Q: The target is a bacterial cyclophilin-like domain-containing protein, possibly just one domain of it: MNKLIITFMICFFSIVSYAKDNQTMTDVQIKLIMNDKIVTATLVDNETTRDFIKLLPLNLTLEDYANTEKISNLPKKLSTKGVPAGYTPSKGDIAYYAPWGNLAIFHKNFSYSRGLVILAKLDSDIELFEVQGSINVKIELIK

The starting design is a 79-residue minibinder: PSFSEYSTPEDVEMMAENAEELLERIKEMQEESGEESEEERNLKKKAARIIRELTPMAPDFPGFEDEIRRLASELKALQ

Here is the predicted structure of the unmutated complex.
């Protein structure tokens, strides 16, 4: 008798909780603030991206890594549960490299890399990341 | 900091496989052309960075020590 009442109460909480957790990240953007310029990127929804946005806002110093990308260490490693083993980055991609725990912003295409996870795609202004030398950037979530 | 205790055997395996693929591509490019391209220089910089990060990890990952040493030797031969 009491078990039936408890079951109904548990189901009600589950339905409400499910509705609250059914939030989508479609069209979620971040902004990258570099001195007098602001650039936006559109997030790709995955486990690693959901972990990444918990770190925001971030102040990073981006350094050149070869003539293909800018990189910076993140303050901690991110979860890669359920993500592909790697991928082939395109120009404008913002990615996470799991073995080093770093953020990478590609300003050229590059070959398949194991441990690389897509986080976002730059919406514009990719050429700002082609300039040699360090770039200070603040990354914020756009709500 | 970047201690080996923050790296897993899976991380080391991914890094070594990525480095080997870069070295294979560098070798193919050298066989196709007598002059070093910008793409080849970028591959060499990436391979060198991966091998530099792997080298201090070798004592903590004995299953990879010989492979890491081989990758370092192969990179030198391609330069």
């Amino acid at each position: 008798m009491n078990k039936l009442i408890i079951t109904f109460m548990i189901c009600f909480f589950s339905i409400v909780s499910y509705a609250k957790d059914n939030q989508t990240m479609t069209d979620v953007q971040i902004k990258l603030i570099m001195n007098d310029k602001i650039v936006t990127a559109t997030l790709v929804d995955n486990e690693t991206t959901r972990d990444f946005i918990k770190l925001l806002p971030l102040n990073l110093t981006l350094e050149d890594y070869a003539n293909t990308e800018k990189i910076s260490n993140l303050p901690k490693k991110l979860s890669t549960k359920g993500v592909p083993a790697g991928y082939t980055p395109s120009k404008g991609d913002i990615a996470y490299y799991a073995p080093w725990g770093n953020l990478a912003i590609f300003h050229k295409n590059f070959s398949y890399s194991r441990g690389l996870v897509i986080l976002a795609k730059l919406d514009s202004d990719i050429e700002l990341f082609e300039v040699q030398g360090s770039i200070n950037v603040k990354i914020e979530l756009i709500k | 900091p970047s201690f080996s205790e923050y790296s897993t055997p899976e991380d080391v395996e991914m890094m070594a496989e990525n480095a080997e693929e870069l070295l294979e591509r560098i070798k193919e490019m050298q066989e196709e052309s007598g002059e070093e391209s910008e793409e080849e220089r970028n591959l060499k910089k990436k391979a060198a960075r991966i091998i530099r990060e792997l080298t201090p990890m070798a004592p903590d990952f004995p299953g990879f020590e010989d492979e890491i040493r081989r990758l370092a030797s192969e990179l030198k031969a391609l330069q």

How does it sit on the target?

A: Every structure and effect here is a computed prediction, unconfirmed by experiment. The binder's helix 1 lies against target Y97, P99 and W100, with salt bridges to target K77 and R114. Helix 2 covers the target stretch from Y65 to E69 and also reaches W100 and F110. Each variant is made from the best design so far, the incumbent, and compared with it.

Q: What does M to L at position 15 do?

A: This helix 1 methionine rests on target P99 and W100. The mutation is predicted to stabilize the complex, and the variant becomes the incumbent. Leucine keeps both contacts and adds target Y97, so its compact, branched shape probably fits these rings better.

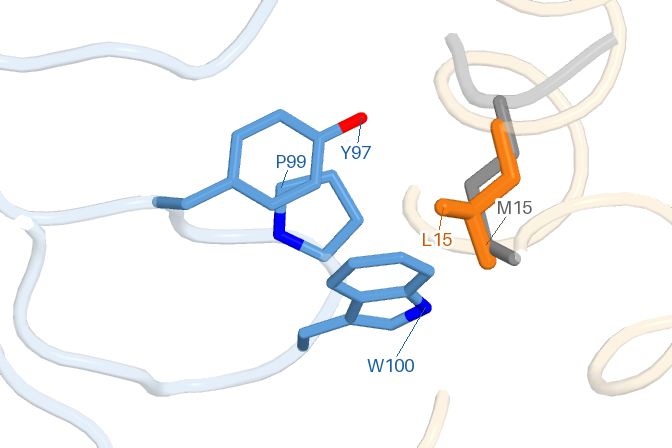
M to L at position 15, with the old side chain gray, the new one orange, and target Y97, P99 and W100 blue. These views use one predicted model apiece and draw its polar contacts as dashes; the text counts only contacts that most of the models share.

Q: And R to L at position 49, in helix 2?

A: The arginine lies against target Y65 and W100. This variant is a far poorer predicted binder. Leucine touches target Y65 and A66 but misses W100, perhaps for lack of reach. Hydrogen bonds from binder E38 to target N67 and binder K46 to target T68 also disappear.

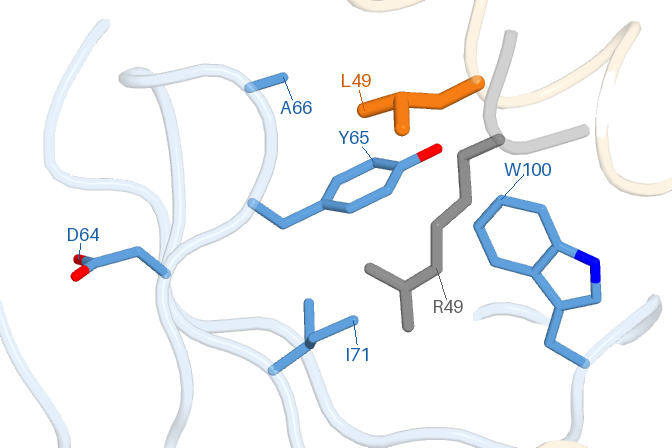
R to L at position 49, near target Y65, A66 and W100.

Q: What about I to M at position 50?

A: Isoleucine here meets target W100 from helix 2. The change is predicted to be deleterious. Methionine touches the same ring, so the contacts alone don't explain the loss.

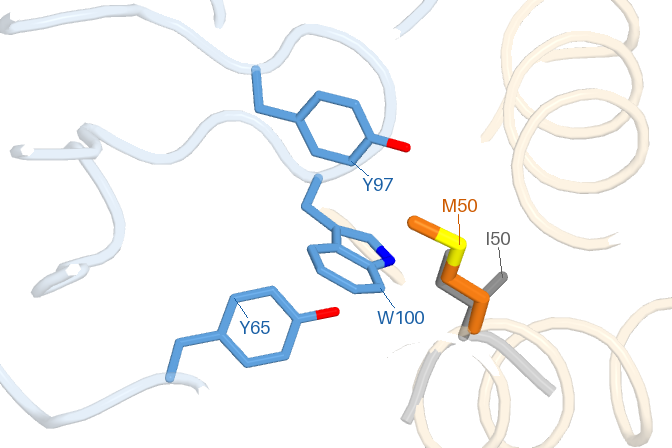
I to M at position 50, with target Y65, Y97 and W100.

Q: How does K to W at position 46 fare?

A: This helix 2 lysine lies along target Y65, A66 and F110, hydrogen-bonds to T68 and forms a salt bridge with E69, while its backbone bonds to Y65. Tryptophan is predicted to destabilize the complex greatly. It adds contacts with target Y97 and W100 and hydrogen-bonds to E69, but loses the salt bridge and the original hydrogen bonds. Extra packing apparently cannot replace them.

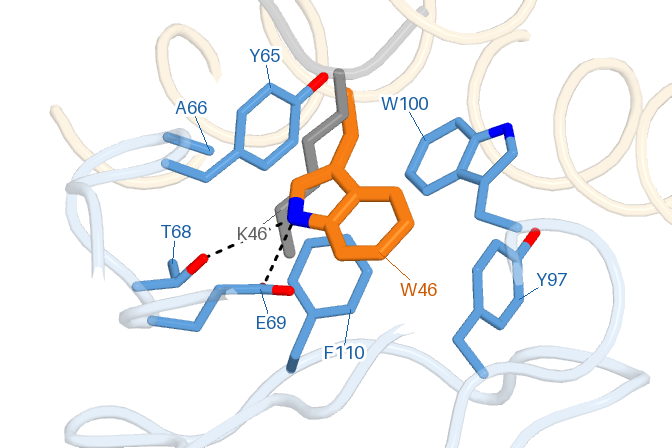
K to W at position 46, among target Y65, T68, E69, W100 and F110.

Q: What happens with L to F at position 15?

A: The leucine sits against target Y97, P99 and W100. Phenylalanine makes a much poorer predicted binder. No reliable placement on the target emerges, so crowding by the larger ring is only a guess.

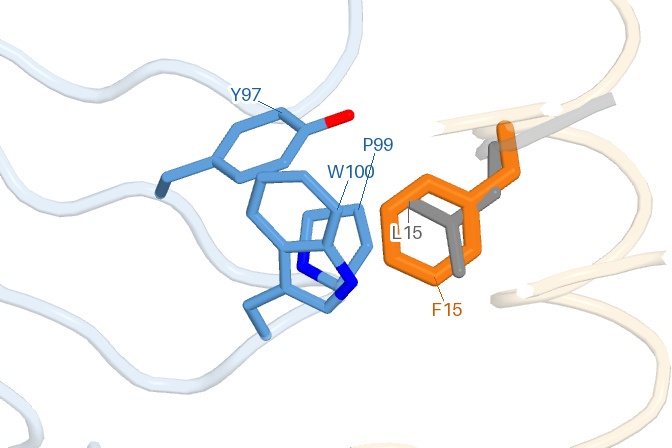
L to F at position 15, beside target Y97, P99 and W100.

Q: And D to Q at position 11, in helix 1?

A: The aspartate forms a salt bridge with target K77 and touches P99. Replacing it is predicted to be strongly deleterious. The binder sits differently, and glutamine finds no stable partner, suggesting that the charge pair helps position the helix.

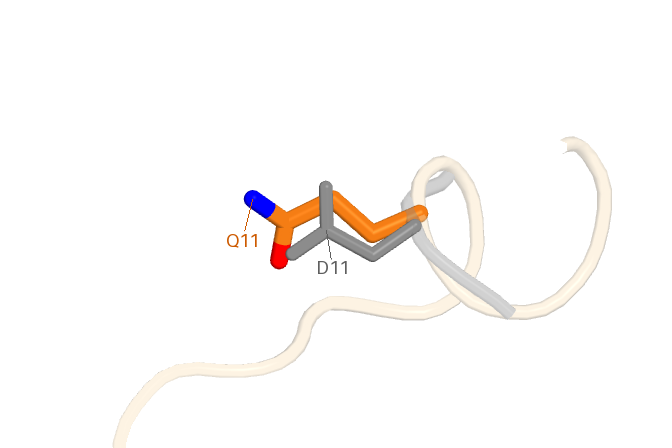
D to Q at position 11, with the old binder overlaid on the new pose and no target residue near enough to show.

Q: What of E to N at position 17?

A: This helix 1 glutamate leans on target R114 and pairs with its charge. A large destabilization is predicted. The binder's placement becomes too uncertain to read contacts from, though losing the negative charge is a plausible cause.

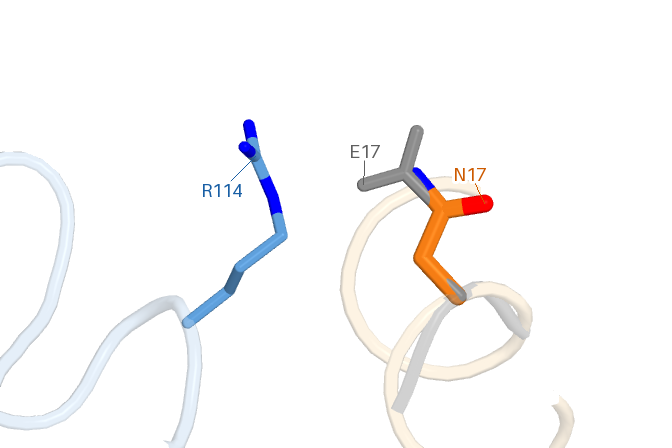
E to N at position 17, with the variant overlaid on the earlier pose beside target R114.

Q: What does K to I at position 46 do?

A: The lysine combines packing with polar links to target Y65, T68 and E69. Isoleucine is predicted to be highly deleterious. It still touches target Y65, A66 and F110 but makes none of those links, and binder L22 and E38 lose their contacts with target F110 and N67, respectively. As with tryptophan, the missing charged tip probably matters.

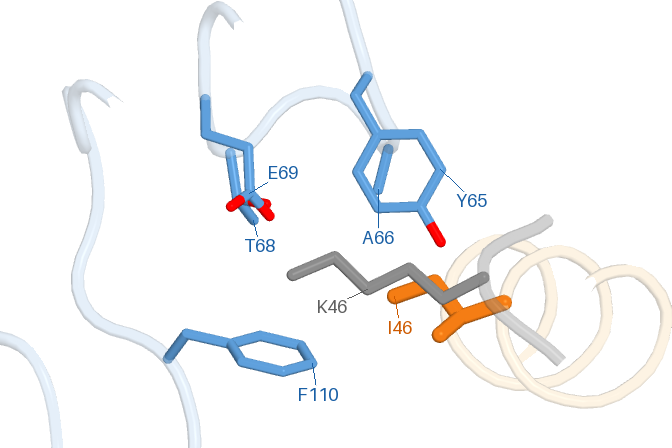
K to I at position 46, with target Y65, A66, T68, E69 and F110.

Q: How about R to M at position 49?

A: Arginine spans target Y65 and W100. The variant is a poorer predicted binder, though less so than with leucine. Methionine keeps both contacts, which suggests that length recovers part of arginine's contribution and the flat, charged end supplies more.

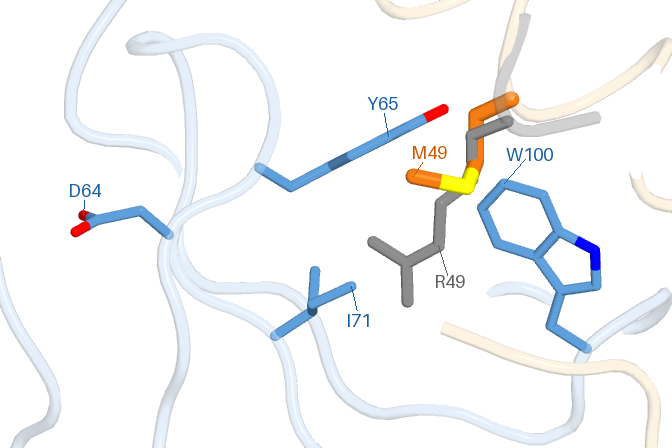
R to M at position 49, near target D64, Y65 and W100.

Q: And I to S at position 50?

A: The isoleucine presses against target W100. Serine is predicted to destabilize the complex severely. It only grazes target Y65 and W100, and binder N18 and N42 lose some packing too. A small polar group likely leaves the tryptophan poorly covered.

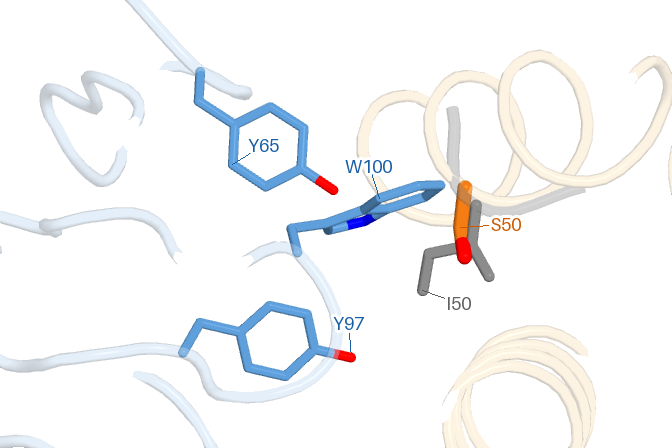
I to S at position 50, with target Y65, Y97 and W100.

Q: What comes of E to D at position 17?

A: Glutamate offers target R114 both packing and a salt bridge. This mutation is predicted to be beneficial and joins L15 in the incumbent. Aspartate keeps just the salt bridge, while binder E13 now touches the same arginine and forms its own. The shorter acid may let the two share it.

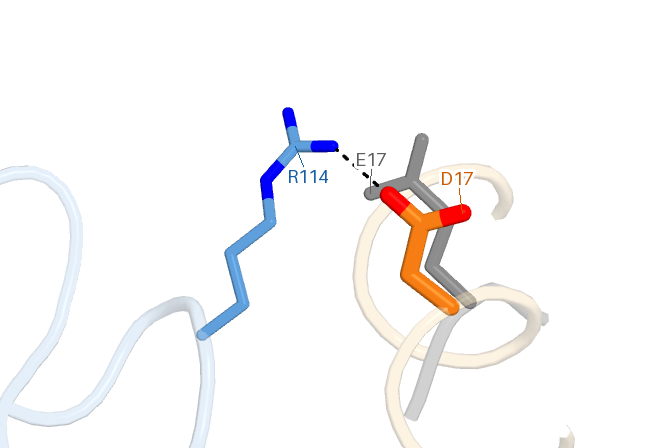
E to D at position 17, beside target R114.

Q: What about E to Y at position 53, in helix 2?

A: In the incumbent, this glutamate touches target W100 and hydrogen-bonds to it. The swap is predicted to be neutral and is not kept. Tyrosine retains the contact without the bond, so ring packing may offset that loss.

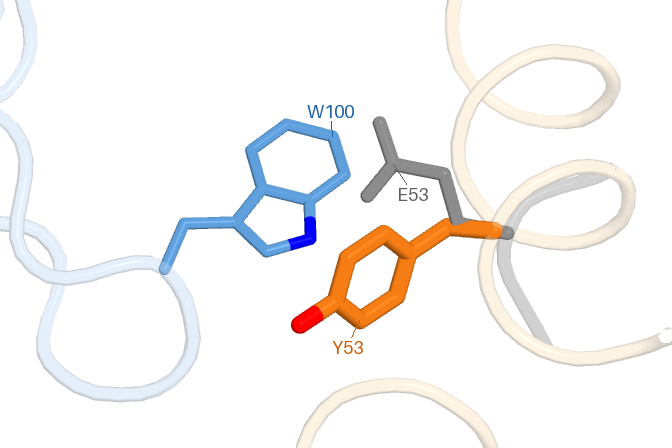
E to Y at position 53, next to target W100.

Q: And K to Y at position 45?

A: This helix 2 lysine touches only target A66. The variant is a better predicted binder and takes over as incumbent. Tyrosine reaches target Y65 as well as A66, probably because its broad ring covers that surface more fully.

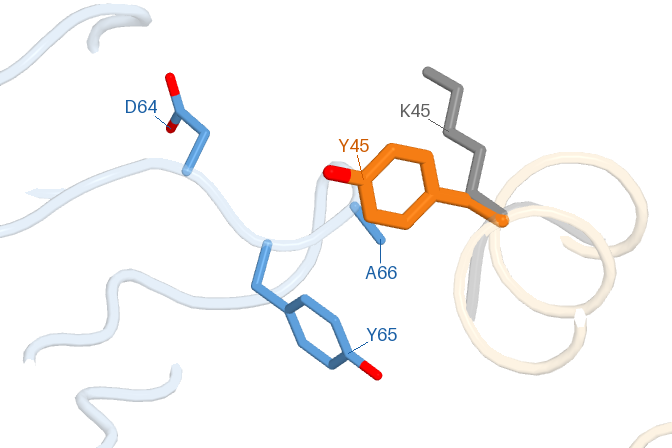
K to Y at position 45, with target D64, Y65 and A66.

Q: How does F to W at position 3 fare?

A: From a binder loop, the phenylalanine rests on target N73. The predicted effect is neutral, so the incumbent stands. Tryptophan adds a hydrogen bond to target N73 and a contact with W100; why these bring no gain is unclear.

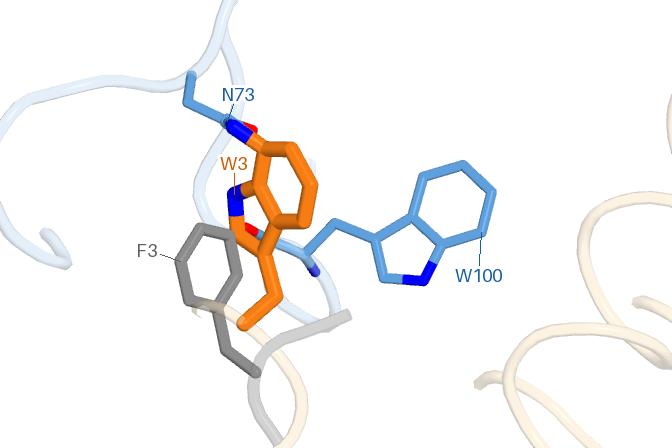
F to W at position 3, near target N73 and W100.

Q: What does L to M at position 15, restoring the starting residue, do?

A: Leucine still contacts target Y97, P99 and W100. The reversion is predicted to be strongly deleterious. The binder shifts, methionine holds no consistent contact, and binder E13 stops packing against target R114. This again suggests that leucine fits better, although methionine did make contacts in the starting design, so its effect seems to depend on the surrounding sequence.

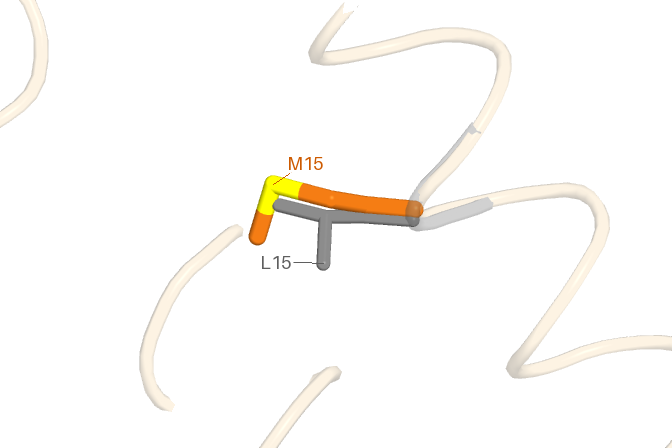
L to M at position 15, with the old binder overlaid on the new pose and no target residue near enough to show.

Q: And E to F at position 53?

A: The glutamate now touches target W100 without a hydrogen bond. Phenylalanine is predicted to be neutral, leaving the incumbent in place. It meets the same residue, and like tyrosine appears to offer nothing extra.

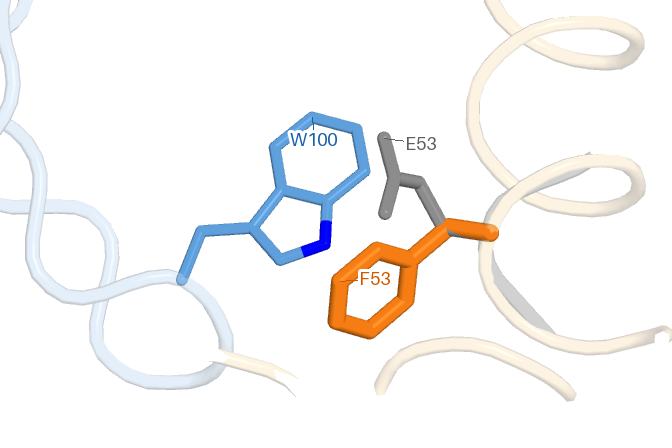
E to F at position 53, next to target W100.

Q: Which design is best overall?

A: It carries M to L at position 15, E to D at position 17 and K to Y at position 45. It has a confidently modelled interface and is a far better predicted binder than the start: PSFSEYSTPEDVEMLADNAEELLERIKEMQEESGEESEEERNLKYKAARIIRELTPMAPDFPGFEDEIRRLASELKALQ

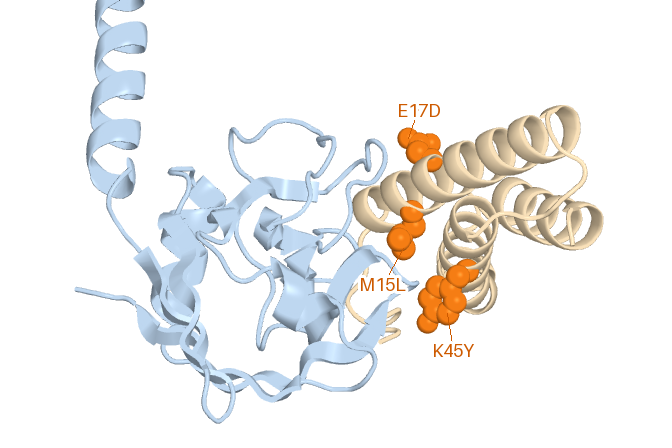
The whole final complex, with the target pale blue, the binder pale orange and side chains that differ from the start as orange spheres.

Q: What does this target want from a binder?

A: On helix 1, the predictions favor leucine at position 15 against target Y97, P99 and W100, flanked by acids: aspartate at 11 for target K77, and aspartate at 17 sharing target R114 with binder E13.

On helix 2, they favor tyrosine at 45 over target Y65 and A66, lysine at 46 for target T68 and E69, arginine at 49 across target Y65 and W100, and isoleucine at 50 against that same tryptophan. Binder N18, E38 and N42 supply hydrogen bonds, but no variant tests them. Positions 3 and 53 tolerate the aromatic swaps tried, without gain.

The predictions argue against removing the charges at 11, 17, 46 or 49, placing phenylalanine or methionine at 15, and using serine or methionine at 50.